# Fitting a minibinder to a MarR family regulator

The binder covered a patch of loops, strands and one helix on a MarR family winged helix-turn-helix transcriptional regulator from Actinomycetes. This surface mixed small nonpolar side chains and exposed backbone with charged groups, and the 90-residue minibinder met it mainly through its first two helices.

Target sequence: MTDQTPAPLGALALQLLRLFESELFTAMQQAGYPDLRLRHSSVLTAIDPAGTRLTVLAARAGMTPQSMGELVDDLESSGYLTRVNDPTDRRARLIIFTDRGQVAMRACREIAVAIDRRYATLVGPHEYDAARTTLIALRDKLTAEPAE

Starting binder: SEELEKYYARSWERLRRHLPEIKKALGKVEDPEESLSQFAHRVRKLAEEAKKKGMSKEEFKEKAREILREVAPELSDEEVEKIIRLVFGE

The two are predicted to dock like this:
């Protein structure tokens, strides 16, 4: 028997994120992307459309450059990522999605929408939309430029 | 040709630097993340082609505009030009 205080927002958000990511990557594997795994999530979510340097990618994911390099190499060998020259500095390389990677990410976004729609049916679409709106408003307030 | 390569590099840096503003300008597009991803991907491929074939900067800019209209058909001409100015500085 548990007598619990409601989880703080951070713990709840982390729990929900982990559940969502598990469903997403399971569905991605079933959709024909078996070499995309949950451990790749931080890499895939941190790449800019214009490309991202490895050190920047590692910093965004909270990883060392060595660990990030291993994930990138894995995804490159699987055909989702590649390295290209940075047009602004020919000694630098950018990590980008390949054509296959772009297709996979579109499938990922479509699956994410489907998961989101299913979540709405579990709690009620109106309640779900209200919660989403509230979280968006909170995020926007928290990321707005500080007054001073 | 050196001026053209500098134009490609500058346009790429501006695209990278202004990604948040470009995404916001895509605000009425149904899936701004997908449209932005497609735009960036196709512009990168266009730049690779331009290097190989010696495309003029005017042709490069015009083809990038065409790409934007294809990936974000919801945008008005005014909205398209706003994004093009962010990318190309004009």
């Amino acid at each position: 028997m548990t007598d619990q205080t409601p989880a703080p927002l951070g713990a709840l958000a982390l729990q929900l994120l982990r559940l969502f990511e598990s469903e997403l990557f399971t569905a991605m594997q079933q959709a024909g992307y078996p070499d995309l795994r949950l451990r790749h999530s931080s890499v895939l979510t941190a790449i800019d459309p214009a490309g991202t340097r490895l050190t920047v990618l590692a910093a965004r994911a909270g990883m060392t450059p060595q660990s990030m390099g291993e994930l990138v190499d894995d995804l490159e060998s699987s055909g989702y990522l590649t390295r290209v020259n940075d047009p602004t500095d020919r000694r630098a390389r950018l990590i980008i999605f390949t054509d296959r990677g772009q297709v996979a990410m579109r499938a990922c976004r479509e699956i994410a929408v489907a998961i989101d729609r299913r979540y709405a049916t579990l709690v009620g679409p109106h309640e779900y939309d209200a919660a989403r709106t509230t979280l968006i408003a909170l995020r926007d307030k928290l990321t707005a430029e500080p007054a001073e | 040709s050196e001026e053209l390569e500098k134009y490609y590099a500058r346009s790429w840096e501006r695209l990278r630097r202004h990604l948040p503003e470009i995404k916001k300008a895509l605000g009425k597009v149904e899936d701004p993340e997908e449209s932005l991803s497609q735009f960036a991907h196709r512009v990168r491929k266009l730049a690779e082609e331009a290097k190989k074939k010696g495309m003029s900067k005017e042709e490069f800019k015009e083809k990038a505009r065409e790409i934007l209209r294809e990936v974000a058909p919801e945008l008005s001409d005014e909205e398209v030009e706003k994004i093009i100015r962010l990318v190309f500085g004009e």

Every structure and effect described here came from computational prediction, with nothing measured. Each step mutated the template, meaning the best binder so far, and was compared with it.

## 1. W12F and L19Q

In the binder's first helix, Trp12 lay against the target's Ala50 and Pro87 and hydrogen-bonded to the Ala50 backbone, while Leu19 touched target Asp48. The pair was computed to be strongly favorable and became the template. Phe12 settled against Pro87 and Leu94, and Gln19 now bonded to the Ala50 backbone. Dividing nonpolar packing and hydrogen bonding between two residues may have suited this surface.

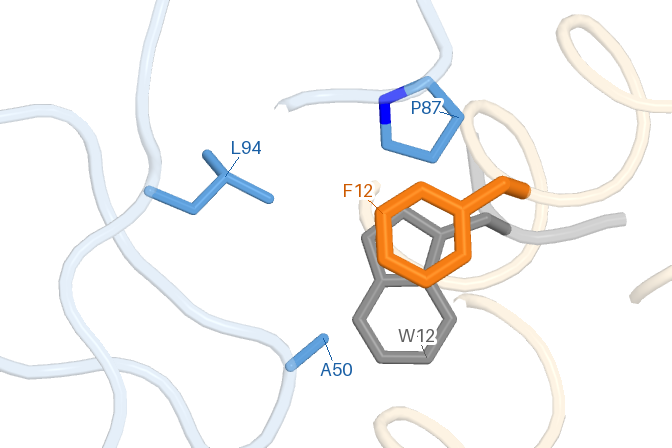
W12F near target Ala50, Pro87 and Leu94, with the old side chain gray, the new one orange and target residues blue. In every panel, a dashed line is a polar contact in that particular model; a bond that most other predictions lack is treated as absent in the text.

## 2. E33D and L36I

On the binder's second helix, Glu33 rested on target Arg109 and Leu36 on target Pro49. These mutations were computed to be unfavorable and were dropped. Asp33 gained a salt bridge to Arg109 and touched Pro49, and Ile36 kept its Pro49 contact, so the contacts did not explain the decline.

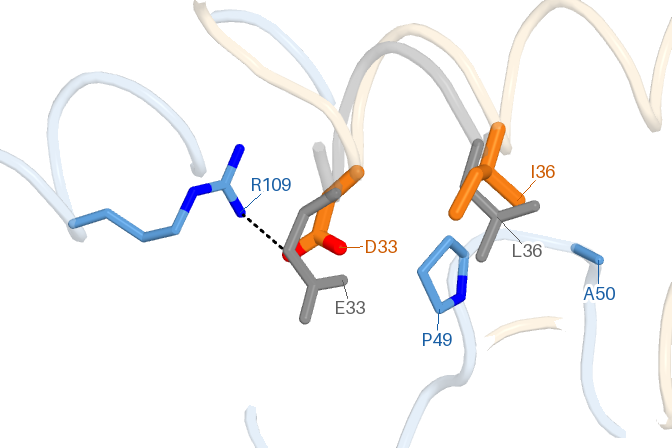
E33D and L36I with target Pro49, Ala50 and Arg109.

## 3. E13F and K23Y

Both sites lay in the first helix, where Glu13 grazed target Thr88 and Lys23 had no lasting target contact. The computed effect was strongly unfavorable. Phe13 leaned on Thr88, Tyr23 reached nothing consistently, and binder Arg44 lost target Pro87. The aromatic rings may have shifted the fit while burying little surface.

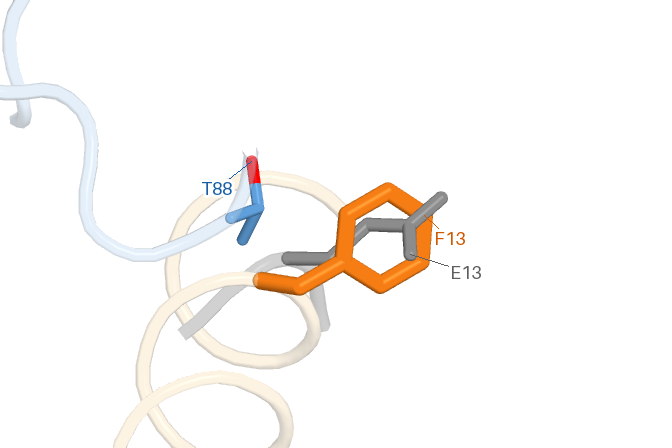
E13F beside target Thr88.

## 4. A9H and R44Y

Ala9 in the first helix touched target Thr88, and Arg44 in the second lay across target Val84 and Pro87. The combination was computed to be highly unfavorable, and no reliable binding arrangement emerged. Crowding from histidine or loss of the long, flexible arginine could have been responsible.

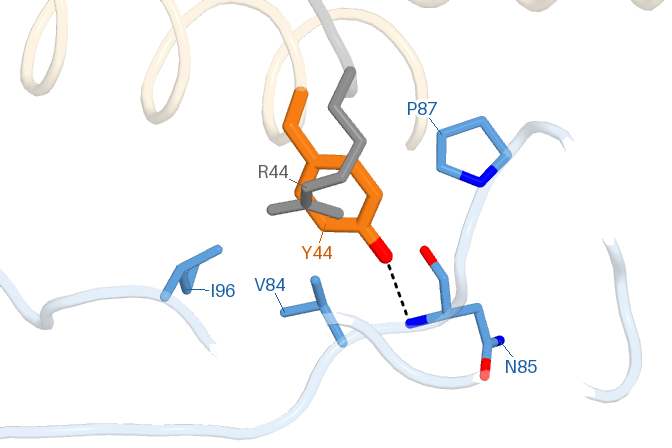
R44Y with target Val84, Asn85, Pro87 and Ile96.

## 5. F12Y, R16K and Q38E

Phe12 contacted the target's Pro87 and Leu94. One turn along, Arg16 formed a salt bridge with target Asp86 despite the nearby positive Arg53, while second-helix Gln38 brushed target Gln102. This set was computed to be very unfavorable, leaving the binder's placement uncertain. A hydroxyl at a nonpolar contact, a shorter cation and an added negative charge were all possible causes.

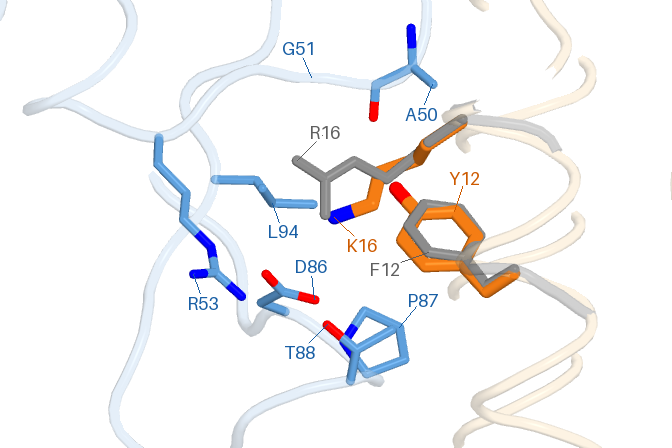
R16K and F12Y, overlaid on the earlier design's pose, near target Arg53, Asp86, Pro87 and Leu94.

## 6. F12M and R44K

Binder Phe12 and Arg44 both touched target Pro87, with Phe12 also reaching Leu94 and Arg44 reaching Val84. Replacing them was computed to be sharply unfavorable, and the complex could not be modelled with confidence. Methionine preserved nonpolar character and lysine preserved charge, so the flat ring or flat guanidinium group may have mattered.

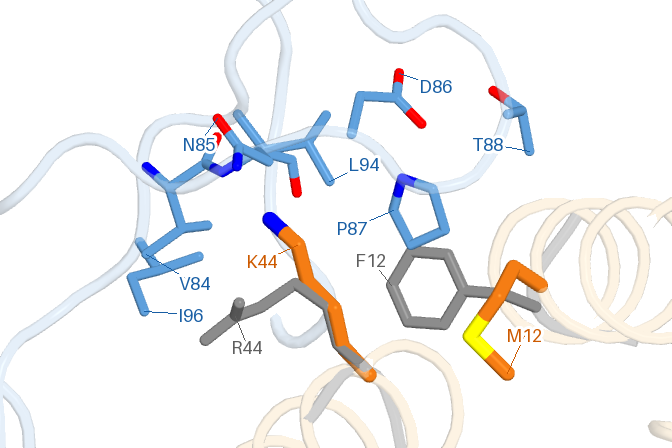
R44K and F12M, overlaid on the earlier design's pose, around target Val84, Pro87 and Leu94.

## 7. A25I and E34F

Ala25 in the first helix made no steady target contact, while Glu34 in the second formed a salt bridge with target Arg106. The mutations were computed to be favorable, and both entered the template. Ile25 stayed off the interface, but Phe34 spread over target Gln102, Val103 and Arg106, and binder Gln38 gained a hydrogen bond to Gln102. Covering this helix face plausibly outweighed an exposed salt bridge, although Ile25 could have contributed indirectly.

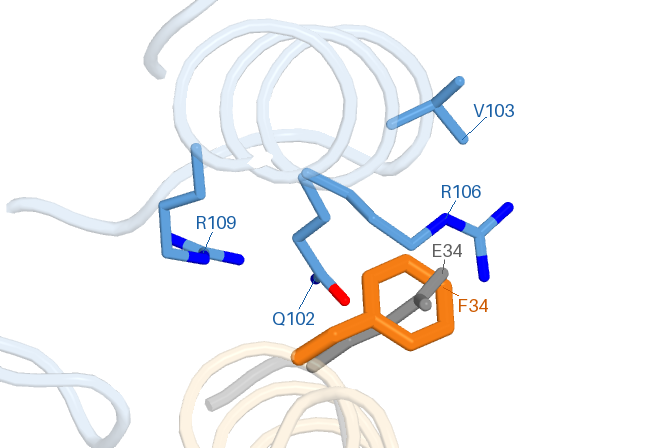
E34F against target Gln102, Val103, Arg106 and Arg109.

## 8. L15I, D31Y and A40S

Binder Leu15 grazed target Ala50, and Ala40 rested on it. Asp31, in the loop between the two helices, touched target Arg106 and formed a salt bridge with Arg109. The trio was computed to be strongly unfavorable. Ile15 and Ser40 retained their contacts, but Tyr31 merely lay against Arg109. Losing the charge pair was a likely contributor.

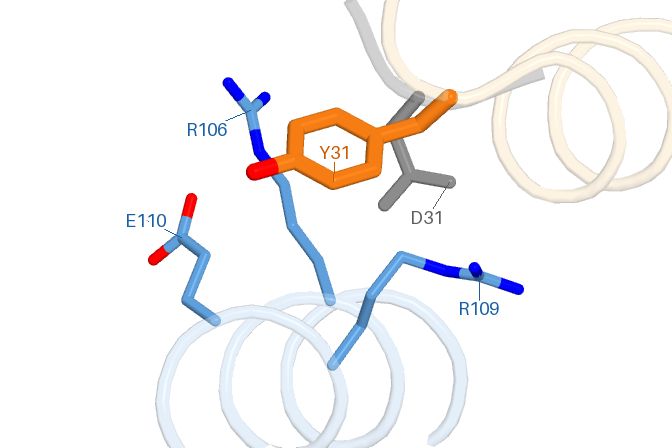
D31Y near target Arg106, Arg109 and Glu110.

## 9. F34L and K51M

Phe34 covered target Gln102, Val103 and Arg106, while Lys51, farther along the second helix, just reached target Arg90. The computed effect was about neutral, so the template stood. Leu34 kept Gln102 and Arg106, and Met51 had no steady partner. An aromatic ring therefore seemed dispensable at position 34.

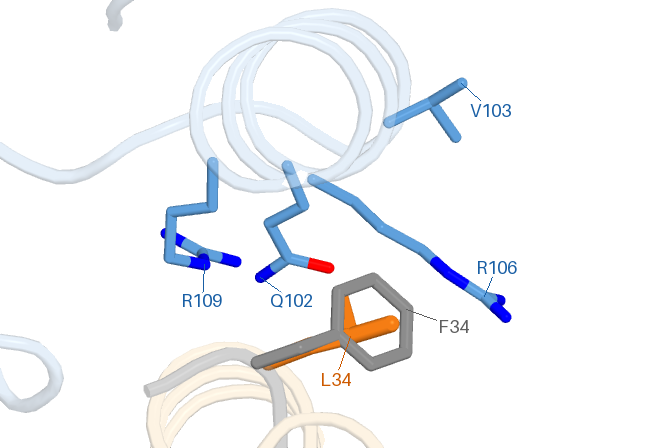
F34L with target Gln102, Val103, Arg106 and Arg109.

## 10. D31A and F34H

Binder Asp31 paired with target Arg109, and Phe34 covered the adjacent helix surface. Changing both was computed to be unfavorable. Ala31 lost contact with the target, and His34 traded broad packing for a hydrogen bond to Gln102. That bond apparently could not replace the lost salt bridge and nonpolar coverage.

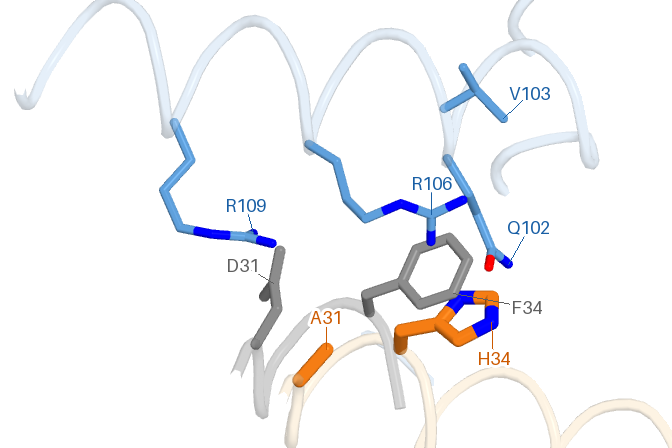
F34H and D31A near target Gln102, Val103, Arg106 and Arg109.

## 11. S37M, H41Q and A47V

Along the second helix, Ser37 touched target Pro49 and Gln102 and hydrogen-bonded to the Pro49 backbone. His41 skimmed target Ile96, Asp99 and Gln102, and Ala47 had no stable contact. Together the mutations were computed to be favorable and were carried forward.

Met37 added contact with target Phe97, Gln41 bonded to the Pro49 and Ala50 backbone while touching Ile96, and Val47 reached Pro87. The gain probably reflected fuller packing with the loop backbone still hydrogen-bonded, though no mutation was tested alone.

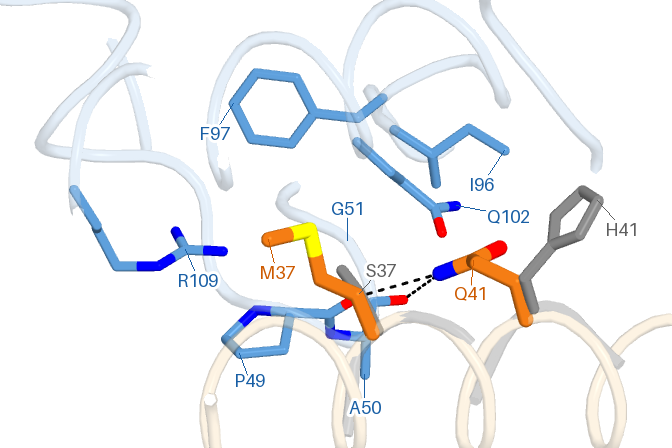
S37M and H41Q among target Pro49, Ala50, Ile96, Phe97 and Gln102.

## 12. M37Y, Q38H and Q41Y

Met37 lay against target Pro49, Phe97 and Gln102, Gln38 bonded to Gln102, and Gln41 held the Pro49 and Ala50 backbone. Three rings in their place were computed to be highly unfavorable. Tyr37 added hydrogen bonds to target Asp99 and the Phe97 backbone, but His38 disengaged and Tyr41 kept only Ile96. The lost glutamine bonds may have been worth more than the new ones.

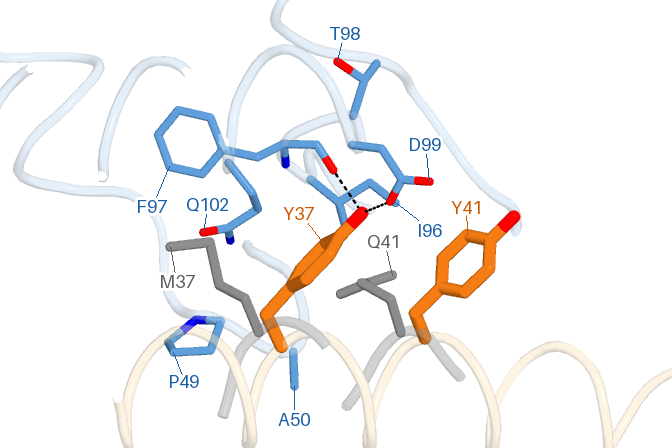
M37Y and Q41Y with target Pro49, Ala50, Ile96, Phe97 and Asp99.

## 13. F12W and Q19E

Phe12 sat on target Pro87 and Leu94, and Gln19 bonded to the target's Ala50 backbone. The pair was computed to make little difference and was not kept. Trp12 touched Ala50, Pro87 and Thr88, while Glu19 preserved the backbone bond despite approaching negatively charged Asp48. This tolerance of tryptophan hinted that the gain in step 1 owed much to position 19.

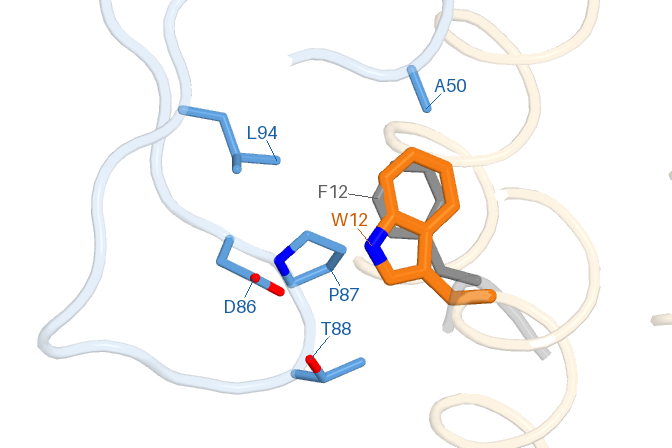
F12W beside target Ala50, Pro87, Thr88 and Leu94.

## 14. F12V and F34Y

The binder's Phe12 contacted target Pro87 and Leu94, and its Phe34 contacted target Gln102 and Arg106. Mutating both was computed to be very unfavorable. Tyr34 kept the same partners, but Val12 lost Leu94, and binder Gln41 lost its backbone bonds. Valine may have been too small to hold the helices in position.

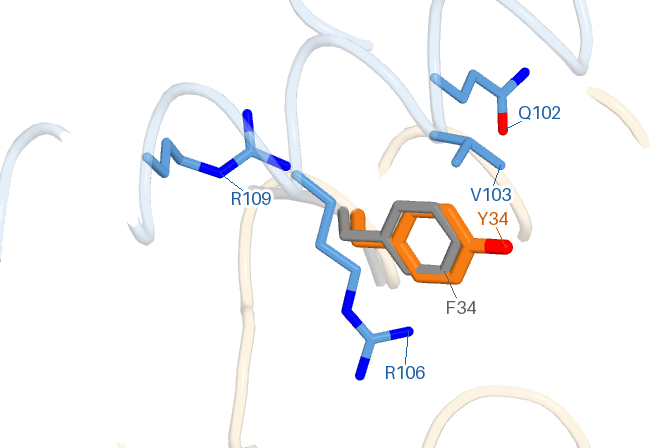
F34Y against target Gln102, Val103, Arg106 and Arg109.

## 15. M37Y and Q41H

Met37 bridged target Pro49, Phe97 and Gln102, and Gln41 bonded to the target's loop backbone. The result was computed to be unfavorable. Tyr37 retained all three partners, whereas His41 only brushed Ile96 and Gln102. The missing backbone bonds were again the likeliest cost.

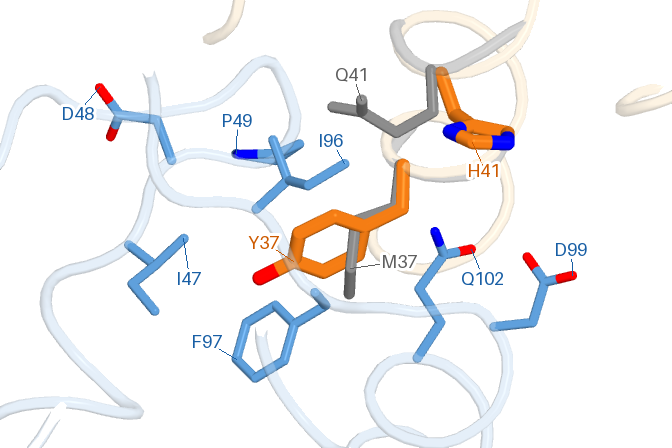
M37Y and Q41H near target Pro49, Ile96, Phe97 and Gln102.

## 16. F34I and M37E

Phe34 and Met37 shared target Gln102, with Phe34 also touching Arg106 and Met37 touching Pro49 and Phe97. Their replacement was computed to be strongly unfavorable. Ile34 held its contacts, but Glu37 lost Phe97, and binder Gln38 lost its bond to Gln102. A carboxylate probably suited this largely nonpolar site poorly.

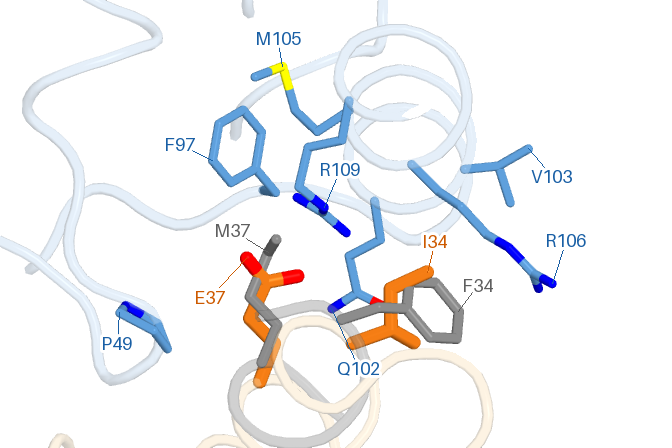
M37E and F34I with target Pro49, Phe97, Gln102 and Arg106.

## 17. E33K and R44K

Glu33 rested on target Arg109, and Arg44 on target Val84 and Pro87. The two lysines were computed to be highly unfavorable. Lys44 kept both contacts, while Lys33 left Arg109 and only grazed the target's Leu44, Ile47 and Pro49. Repulsion from Arg109 was plausible, though lysine at binder position 44 had also accompanied the decline in step 6.

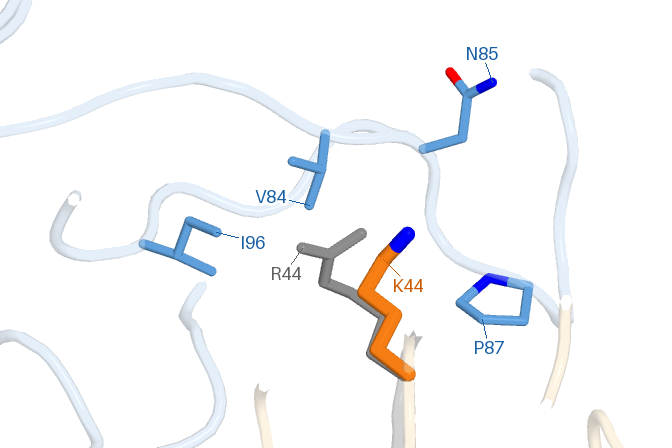
R44K beside target Val84, Asn85, Pro87 and Ile96.

## 18. Q38E and Q41L

Gln38 hydrogen-bonded to target Gln102, and Gln41 to the target's Pro49 and Ala50 backbone. Removing both amides was computed to be sharply unfavorable. Glu38 scarcely reached Gln102, and Leu41 kept only the Ile96 contact. Neither side chain could donate a hydrogen bond, which likely explained the loss.

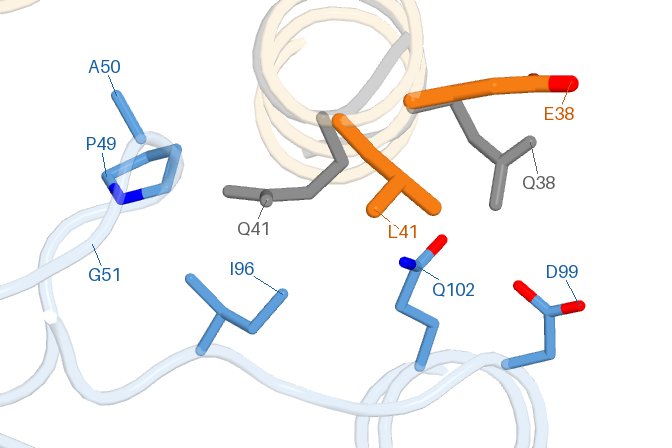
Q41L and Q38E near target Pro49, Ala50, Ile96 and Gln102.

## What the target wants from a binder

The best design was the template from step 11, carrying W12F, L19Q, A25I, E34F, S37M, H41Q and A47V. It was computed to be far more favorable than the start, with a confidently predicted interface.

Final binder: SEELEKYYARSFERLRRHQPEIKKILGKVEDPEFSLMQFAQRVRKLVEEAKKKGMSKEEFKEKAREILREVAPELSDEEVEKIIRLVFGE

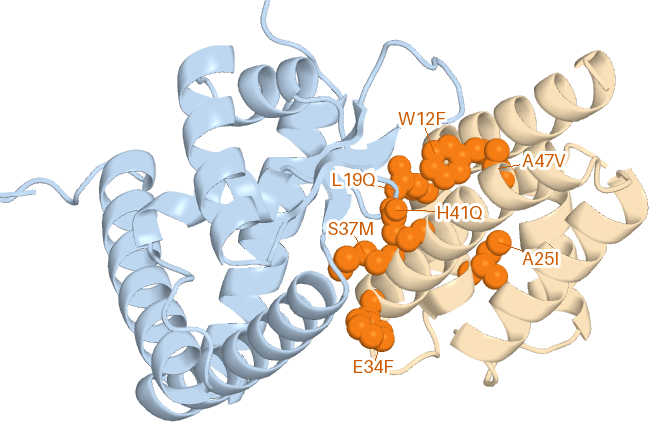
The final complex, with the target pale blue, the binder pale orange and side chains that differ from the start as orange spheres.

Because mutations came in groups, individual preferences remained inferences. Around the target's Pro87, the predictions favored phenylalanine or tryptophan at binder position 12, with Arg44 and Val47 alongside and Arg16 paired with target Asp86. At the target's Pro49 and Ala50, they favored backbone hydrogen bonds from binder positions 19 and 41, especially Gln41, with Leu36 and Ala40 packed nearby and Met37 reaching target Phe97.

Along the target helix, the predictions favored phenylalanine or leucine at binder position 34, Gln38 to bond with Gln102, and acidic residues at 31 and 33 facing Arg109. They disfavored combinations that shrank residue 12, replaced Arg44 or Gln41, put a negative charge at 37 or 38, or removed the acids near Arg109, even when new contacts appeared elsewhere.